# Fitting a nanobody to the helix and strand edge of a Rhizobium ABM domain

This site on an ABM domain-containing protein from Rhizobium poses a mixed chemical problem. A binder has to cover a helical patch of small nonpolar side chains, satisfy the backbone of an exposed strand, and accommodate the charged residues around both.

Target sequence: MSQSLVKITASLTAHPGKAEELRGLLLDMAPHCRAEPGNLRWDVWRDTEMPECYVLDELYRDAEATEAHRRTPHYQAYLAKVPALADRSALILEPVALEE

Starting nanobody (VHH): QVQLVESGGGSVQAGGSLRLSCVASGDTDSINFYGWFRQAPGKEREGVAALFWDLGSTYYADSVKGRFTVSLDNAKNTVYLQMNSLKPEDTALYYCAALWQYTRGGKIHREKFYWGQGTQVTVSA

The predicted pose of the binder on its target:
Amino acid sequence: MSQSLVKITASLTAHPGKAEELRGLLLDMAPHCRAEPGNLRWDVWRDTEMPECYVLDELYRDAEATEAHRRTPHYQAYLAKVPALADRSALILEPVALEE
Amino acid sequence: QVQLVESGGGSVQAGGSLRLSCVASGDTDSINFYGWFRQAPGKEREGVAALFWDLGSTYYADSVKGRFTVSLDNAKNTVYLQMNSLKPEDTALYYCAALWQYTRGGKIHREKFYWGQGTQVTVSA
Repeated sequence: MSQSLVKITASLTAHPGKAEELRGLLLDMAPHCRAEPGNLRWDVWRDTEMPECYVLDELYRDAEATEAHRRTPHYQAYLAKVPALADRSALILEPVALEE
Repeated sequence: QVQLVESGGGSVQAGGSLRLSCVASGDTDSINFYGWFRQAPGKEREGVAALFWDLGSTYYADSVKGRFTVSLDNAKNTVYLQMNSLKPEDTALYYCAALWQYTRGGKIHREKFYWGQGTQVTVSA
């Protein structure tokens, strides 16, 4: 199998006064995502300068795993809540050079 | 590059009904999620209802479940929120949001939320 890994980097900037609620939503979400068969990583990072800004480091076995992720009830519940808490965008990435 | 315009707000008495509309324009073929959100005076913005168009599933907040229905007319790029049995606590500015998902070669490469300007709903006792 060639490099089929899919990385998702999501950026979330909490709306004013929403940083703690956003943090709670992300921490609640993480174990469900990590339990998905095709998920390899779902980590929450915070900007060292902007404490309201979070970055998600997501890694999936392949593109089908990302589609399965989007079909889960926990992803749908999360997506229905997150826009009220933050501005969110995401990049979906393929490997160029990874340590093997 | 998506624009969303809400309409259909107004004043009604408790127990009444309203239907909100949100017309999407621009790159609408790239939208697979629509959500309705609201912000009451002095309150935080909250999610009300969502439609996952490509999955055929919906989400409703507990406070509106059974009273509100979200739907899409894909031919008109218009998402609706049918609000029945309205209560004074439903008074809020209602916003439409869409998740834009740039797809190339059958794979999603970018995602971003877009928002409308909001439409006011006022429910009097």

Every structure here, and every gain or loss in binding, is a computational estimate rather than a measurement. Numbering runs sequentially along each chain and follows no antibody scheme. Each step edits the template, meaning the best nanobody so far.

At the start, the binder's CDR1, CDR2 and framework meet the target's helices, while CDR3 reaches from the helices to the strand.

## CDR3 and the target strand

Step 1 is I108→P + E111→Q. Binder I108 rests against target R70, and E111 forms a salt bridge with target R88 and a backbone hydrogen bond with A90. The pair is predicted to strengthen binding and enters the template. Q111 keeps the backbone bond, hydrogen-bonds to R88 and lies against target A90 and I92. P108 also meets I92, and binder K107 gains a salt bridge with target E94. Proline may stiffen the loop in a shape that follows the strand, though neither edit is tested alone.

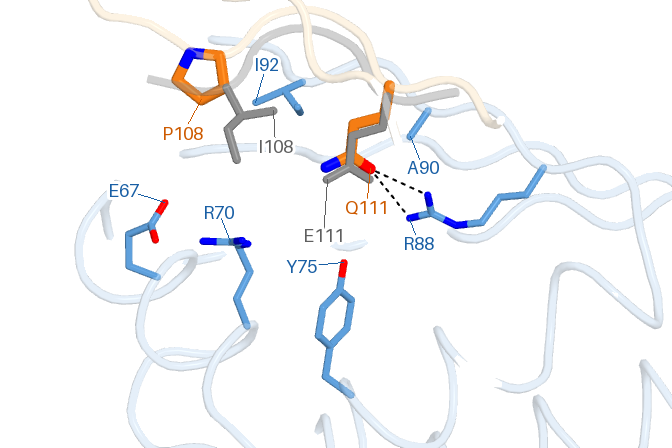
E111→Q and I108→P near target R70, R88, A90 and I92, with old side chains gray, new ones orange and target residues blue. The close-ups each come from a single predicted structure, whose polar contacts are dashed; the text follows the consensus of the predictions, so the two can differ.

Step 2 tries F33→I + R110→K. Binder F33, in CDR1, covers target L79 and A80, while R110 lies along target L91. Predicted affinity is lower, and the template stays. The complex cannot be modelled reliably, so a loss of packing from the smaller side chains is only a guess.

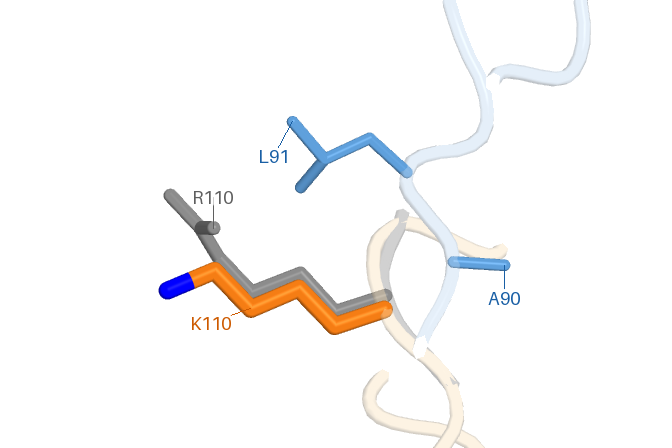
R110→K beside target A90 and L91.

Step 3 makes H109→T + K112→T. Binder H109 pairs its backbone with target I92, and K112 only grazes target R88. The edits are expected to enhance affinity, and both are carried forward. T109 keeps the backbone bond and T112 brushes target R88 and S89, so the contacts hardly explain the gain. Threonine's preference for extended backbone shapes may help.

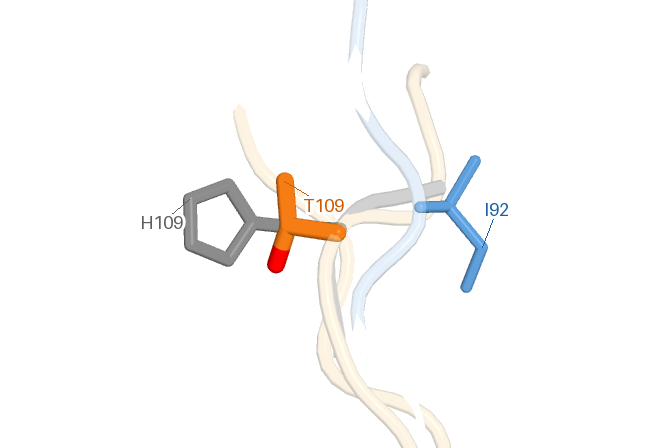
H109→T next to target I92.

## CDR2 and CDR3 on either side of target R70

Step 4 combines L55→D + Y59→I + Q111→V. In CDR2, L55 contacts target R70 and R71, and Y59 covers target A77 and A80. Binder Q111 engages target R88, A90 and I92. This variant is expected to be a much weaker binder and is dropped. No dependable bound structure emerges, but the edits remove a nonpolar contact, an aromatic ring and a hydrogen-bonding amide, any of which could matter.

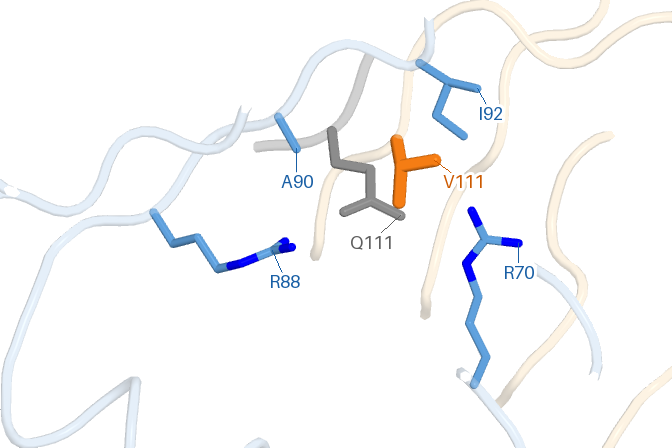
Q111→V among target R70, R88, A90 and I92.

Step 5 is L55→E + Q101→W + T109→F. Binder L55 leans on target R70 and R71, Q101 skims target I92, and T109 bonds to the I92 backbone. Predicted affinity is far lower, and the template is unchanged. The binder's placement is uncertain. Two large rings may crowd CDR3, or glutamate may replace leucine's packing poorly despite the nearby arginines.

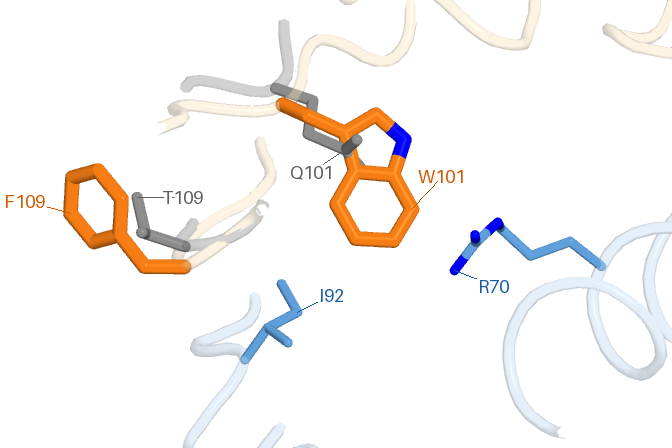
T109→F and Q101→W with target R70 and I92.

Step 6 pairs S57→A + P108→R. Binder S57, in CDR2, hydrogen-bonds to target Q76, and P108 sits against target I92. The pair is predicted to weaken binding and is not kept. Alanine cannot make the Q76 bond. R108 gains a hydrogen bond to target T66 and a salt bridge with E67, but also approaches the positive R70. Repulsion, the missing hydroxyl and lost packing at target R88 and A90 may outweigh the new bonds.

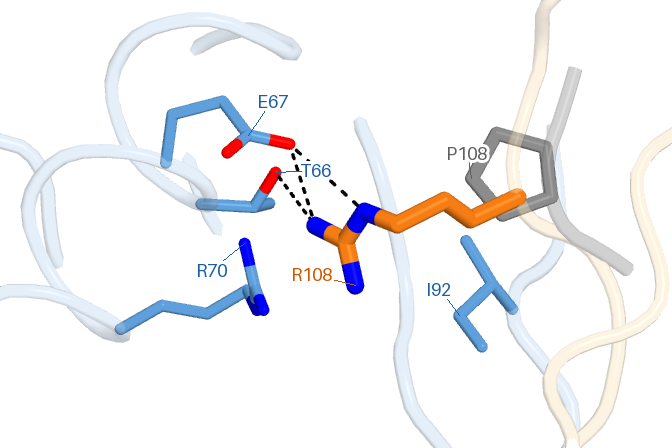
P108→R near target T66, E67, R70 and I92.

## The helical face and the loops around it

Step 7 applies F33→Y + S57→T + Y59→G. Binder F33 and Y59 together cover target A77, L79 and A80, and S57 bonds to target Q76. The set is expected to reduce affinity sharply and is discarded. The model offers no trustworthy contacts, though replacing tyrosine with glycine plausibly leaves part of the helix bare.

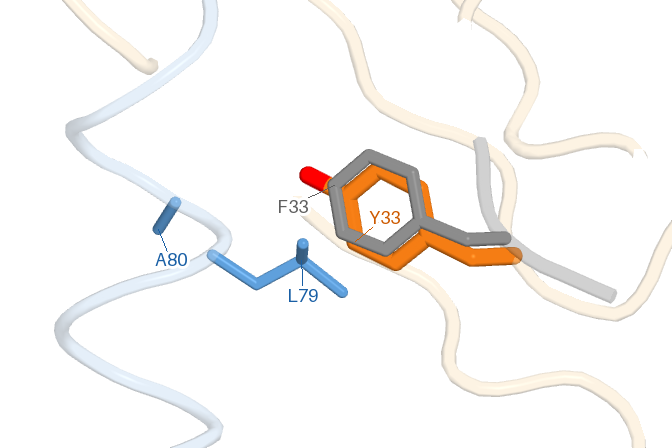
F33→Y beside target L79 and A80.

Step 8 is D29→F + Q101→N + Y102→R. Binder D29 in CDR1 and Y102 in CDR3 have no lasting contact with the target, and Q101 just reaches target I92. Predicted affinity is higher, and all three join the template. None of the new residues touches the target consistently, so contacts do not explain the result. An effect on loop shape or overall charge is possible.

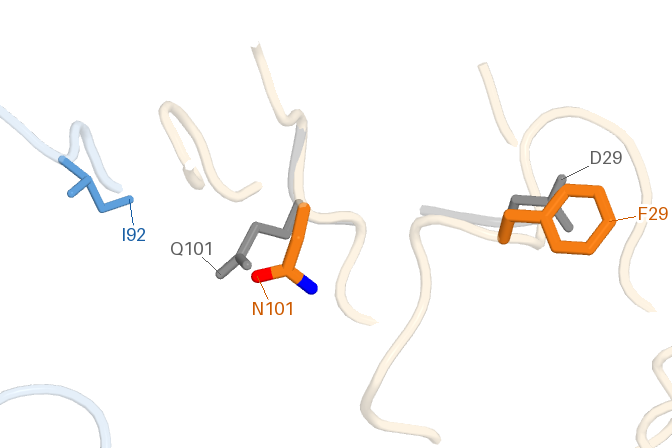
Q101→N and D29→F, shown with target I92.

Step 9 tests F33→L + F52→H + Q111→N. Binder F33 covers target L79 and A80, and F52, in CDR2, lies on target Q76 and L79. Binder Q111 bonds to target R88 and A90. The edits are predicted to weaken binding greatly and are left out. N111 retains both hydrogen bonds, but L33 loses A80 and H52 loses L79. Thinner nonpolar cover over the helix is a likely cause.

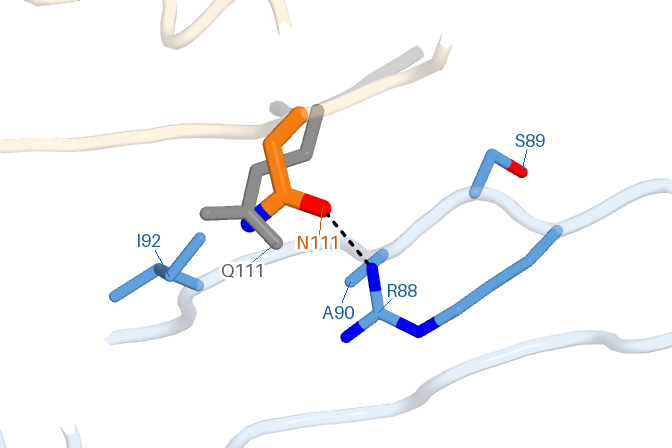
Q111→N along target R88, S89, A90 and I92.

Step 10 makes N32→L + L55→I + Y59→F. Binder N32, in CDR1, grazes target R70, L55 contacts target R70 and R71, and Y59 covers target A77 and A80. The result is expected to be a weaker binder, so the template holds. L32 now meets R70, I55 trades R70 for target Q76, and F59 adds Q76, while framework R45 loses target A84. The binder may sit differently, but the contacts give no clear cause.

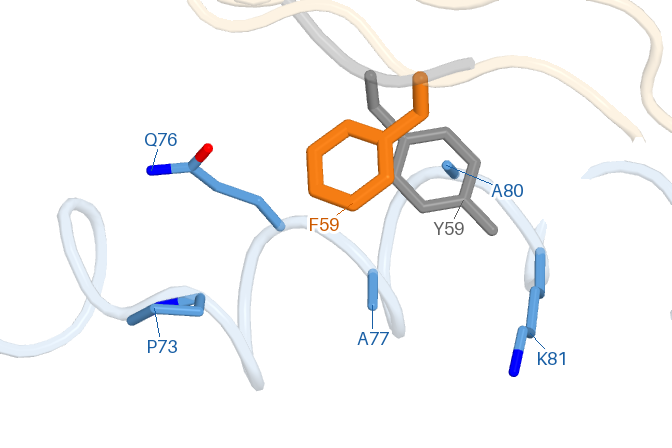
Y59→F over target Q76, A77, A80 and K81.

## The rim of the strand

Step 11 is K107→Y + T112→W. Binder K107 forms a salt bridge with target E94, and T112 lightly touches target R88 and S89. Predicted affinity is lower, and neither edit is kept. W112 settles against S89, while Y107 finds no stable partner. The added packing probably fails to repay the lost charge pair.

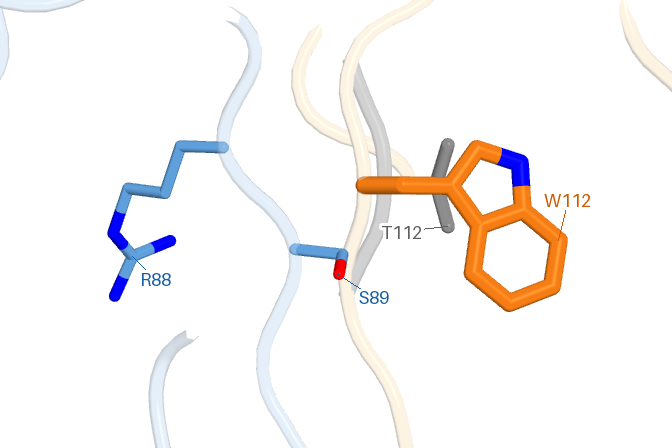
T112→W beside target R88 and S89.

## Target L79 and its polar neighbours

Step 12 combines F33→Y + F52→V + S57→A. The binder's two phenylalanines span target Q76, L79 and A80, and S57 bonds to Q76. This is expected to reduce affinity greatly and is rejected. Y33 holds only L79, V52 holds only Q76, and A57 disengages. Binder D54 also loses a salt bridge that it makes with target R70 in the template, which suggests that CDR2 loosens as a whole.

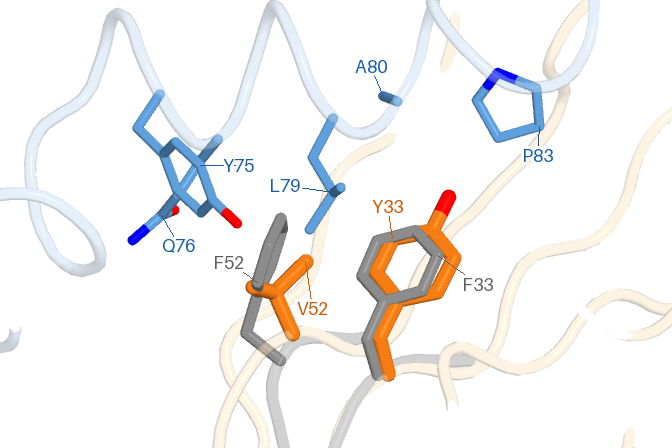
F33→Y and F52→V around target Q76, L79 and A80.

Step 13 tries F52→Y + D54→N. Binder F52 lies on target Q76 and L79, and D54 pairs with target R70. Predicted affinity is much lower, and the template stays. Y52 keeps both contacts, whereas N54 and binder L55 both let go of R70. The missing negative charge is the likelier cause, although a cost from the tyrosine hydroxyl cannot be excluded.

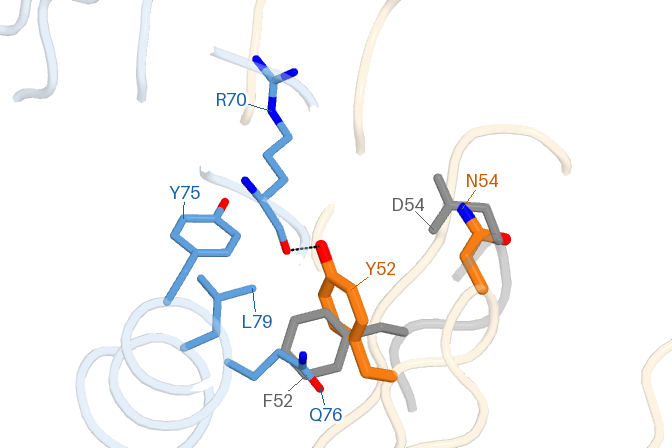
F52→Y and D54→N with target R70, Y75, Q76 and L79.

Step 14 is F33→W + F113→M. Binder F33 covers target L79 and A80, and F113, in CDR3, spans helix and strand at target L79, P83 and R88. The variant is expected to be a far weaker binder and is set aside. W33 keeps only L79, M113 scarcely reaches P83, and framework F37 loses target A84. Flexible methionine may fill this junction poorly, and tryptophan may be too bulky for its place.

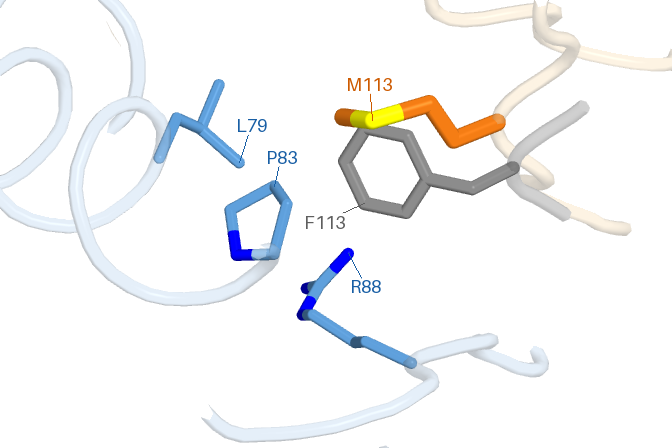
F113→M between target L79, P83 and R88.

Step 15 pairs F52→W + S57→R. Binder F52 contacts target Q76 and L79, and S57 hydrogen-bonds to Q76. The pair is predicted to weaken binding and is not adopted. Those contacts survive, and R57 adds a bond to the backbone of target R71, but binder F33 loses target A80. The larger side chains may disturb the fit next to them.

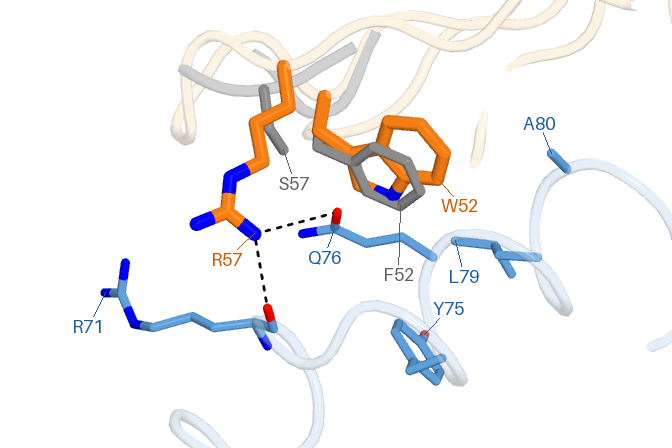
F52→W and S57→R near target R71, Q76, L79 and A80.

Step 16 applies N32→S + F52→L + T109→M. Binder N32 skims target R70, F52 rests on target Q76 and L79, and T109 pairs with the backbone of target I92. Predicted affinity is far lower, so the template remains. The bound arrangement is too uncertain to interpret. Losing F52 is a reasonable suspect, since every variant that replaces it fares worse, though always alongside other edits.

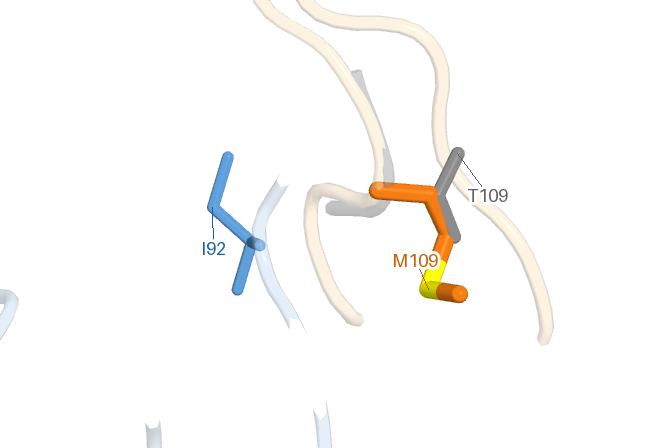
T109→M next to target I92.

Step 17 makes D54→G + S57→G. Binder D54 forms the salt bridge with target R70, and S57 bonds to target Q76. The edits are expected to reduce affinity steeply and are dropped. Both polar links disappear, and two glycines probably also make CDR2 more flexible and costlier to order on binding.

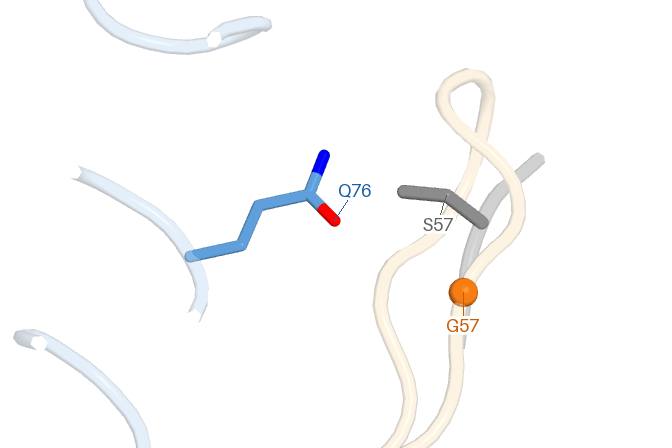
S57→G beside target Q76.

## CDR3 opposite target R88 and I92

Step 18 is P108→R + T109→R + Q111→E. In this template, P108 only brushes target I92, T109 bonds to the I92 backbone, and Q111 bonds to target R88 and A90. The set is predicted to weaken binding and is not kept. Backbone pairing persists, and E111 forms a salt bridge with R88. As in step 6, R108 reaches target T66 and E67 but lies close to R70, so repulsion or the loss of proline's rigidity may be responsible.

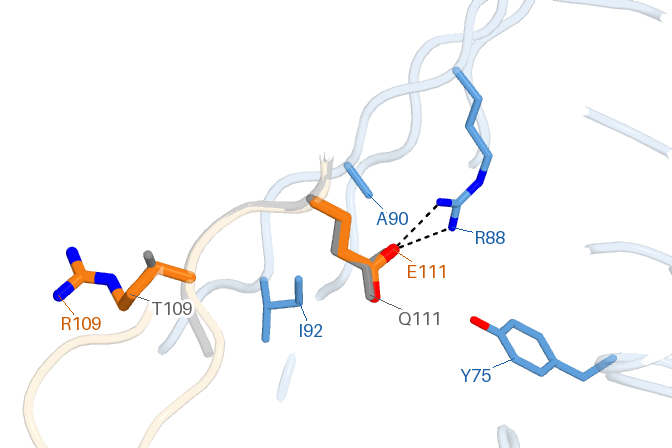
Q111→E and T109→R along target R88, A90 and I92.

Step 19 tests R102→Y + P108→I + Q111→E, restoring three starting residues. Binder R102 has no regular target contact, P108 grazes target I92, and Q111 bonds to target R88 and A90. Predicted affinity is much lower, and the template stands. I108 meets I92, and E111 forms salt bridges with target R70 and R88, while binder R45 and L55 lose target A84 and R70 respectively. The contacts explain so large a drop poorly, but its direction agrees with steps 1 and 8.

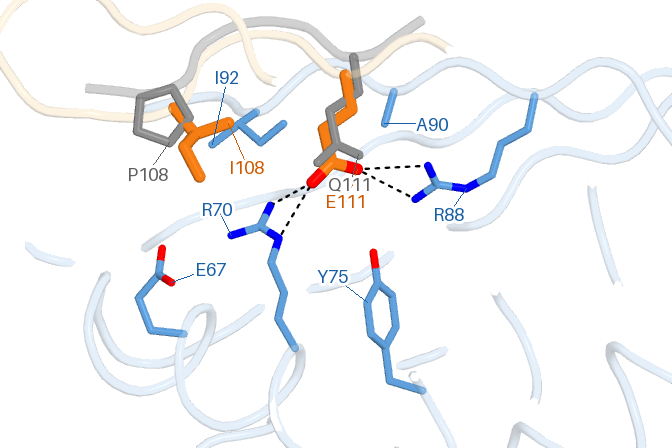
Q111→E and P108→I near target R70, R88, A90 and I92.

## The whole interface

The best design is the template from step 8, carrying D29→F + Q101→N + Y102→R + I108→P + H109→T + E111→Q + K112→T. It is expected to be a much stronger binder than the starting nanobody, and its interface is modelled with moderate confidence.

Final sequence: QVQLVESGGGSVQAGGSLRLSCVASGDTFSINFYGWFRQAPGKEREGVAALFWDLGSTYYADSVKGRFTVSLDNAKNTVYLQMNSLKPEDTALYYCAALWNRTRGGKPTRQTFYWGQGTQVTVSA

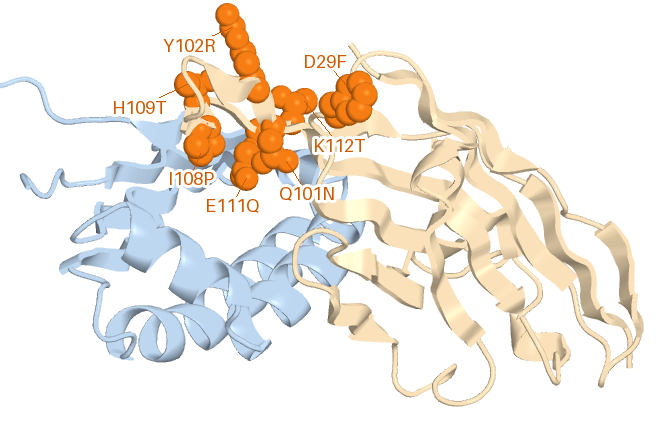
The final complex, with the target pale blue, the binder pale orange and side chains that differ from the start as orange spheres.

On the helical face, the predictions favor aromatic cover: phenylalanines at binder positions 33, 52 and 113 around target L79, and Y59 over target A77 and A80. Framework F37, E44, R45 and W115 also contact the target but are untested. At the edges, the favored residues are an acidic D54 and a nonpolar L55 against target R70, a small hydroxyl-bearing S57 for target Q76, and a positive K107 for target E94.

Along the strand, they favor backbone pairing from binder positions 109 and 111, in a loop with rigid P108, threonines at 109 and 112, and neutral Q111. They disfavor resizing the aromatic residues, stripping CDR2 of its polar links, and placing arginine at binder position 108, near target R70. Added salt bridges do not reliably raise predicted affinity. Because every step changes several residues, these preferences are inferred from combinations.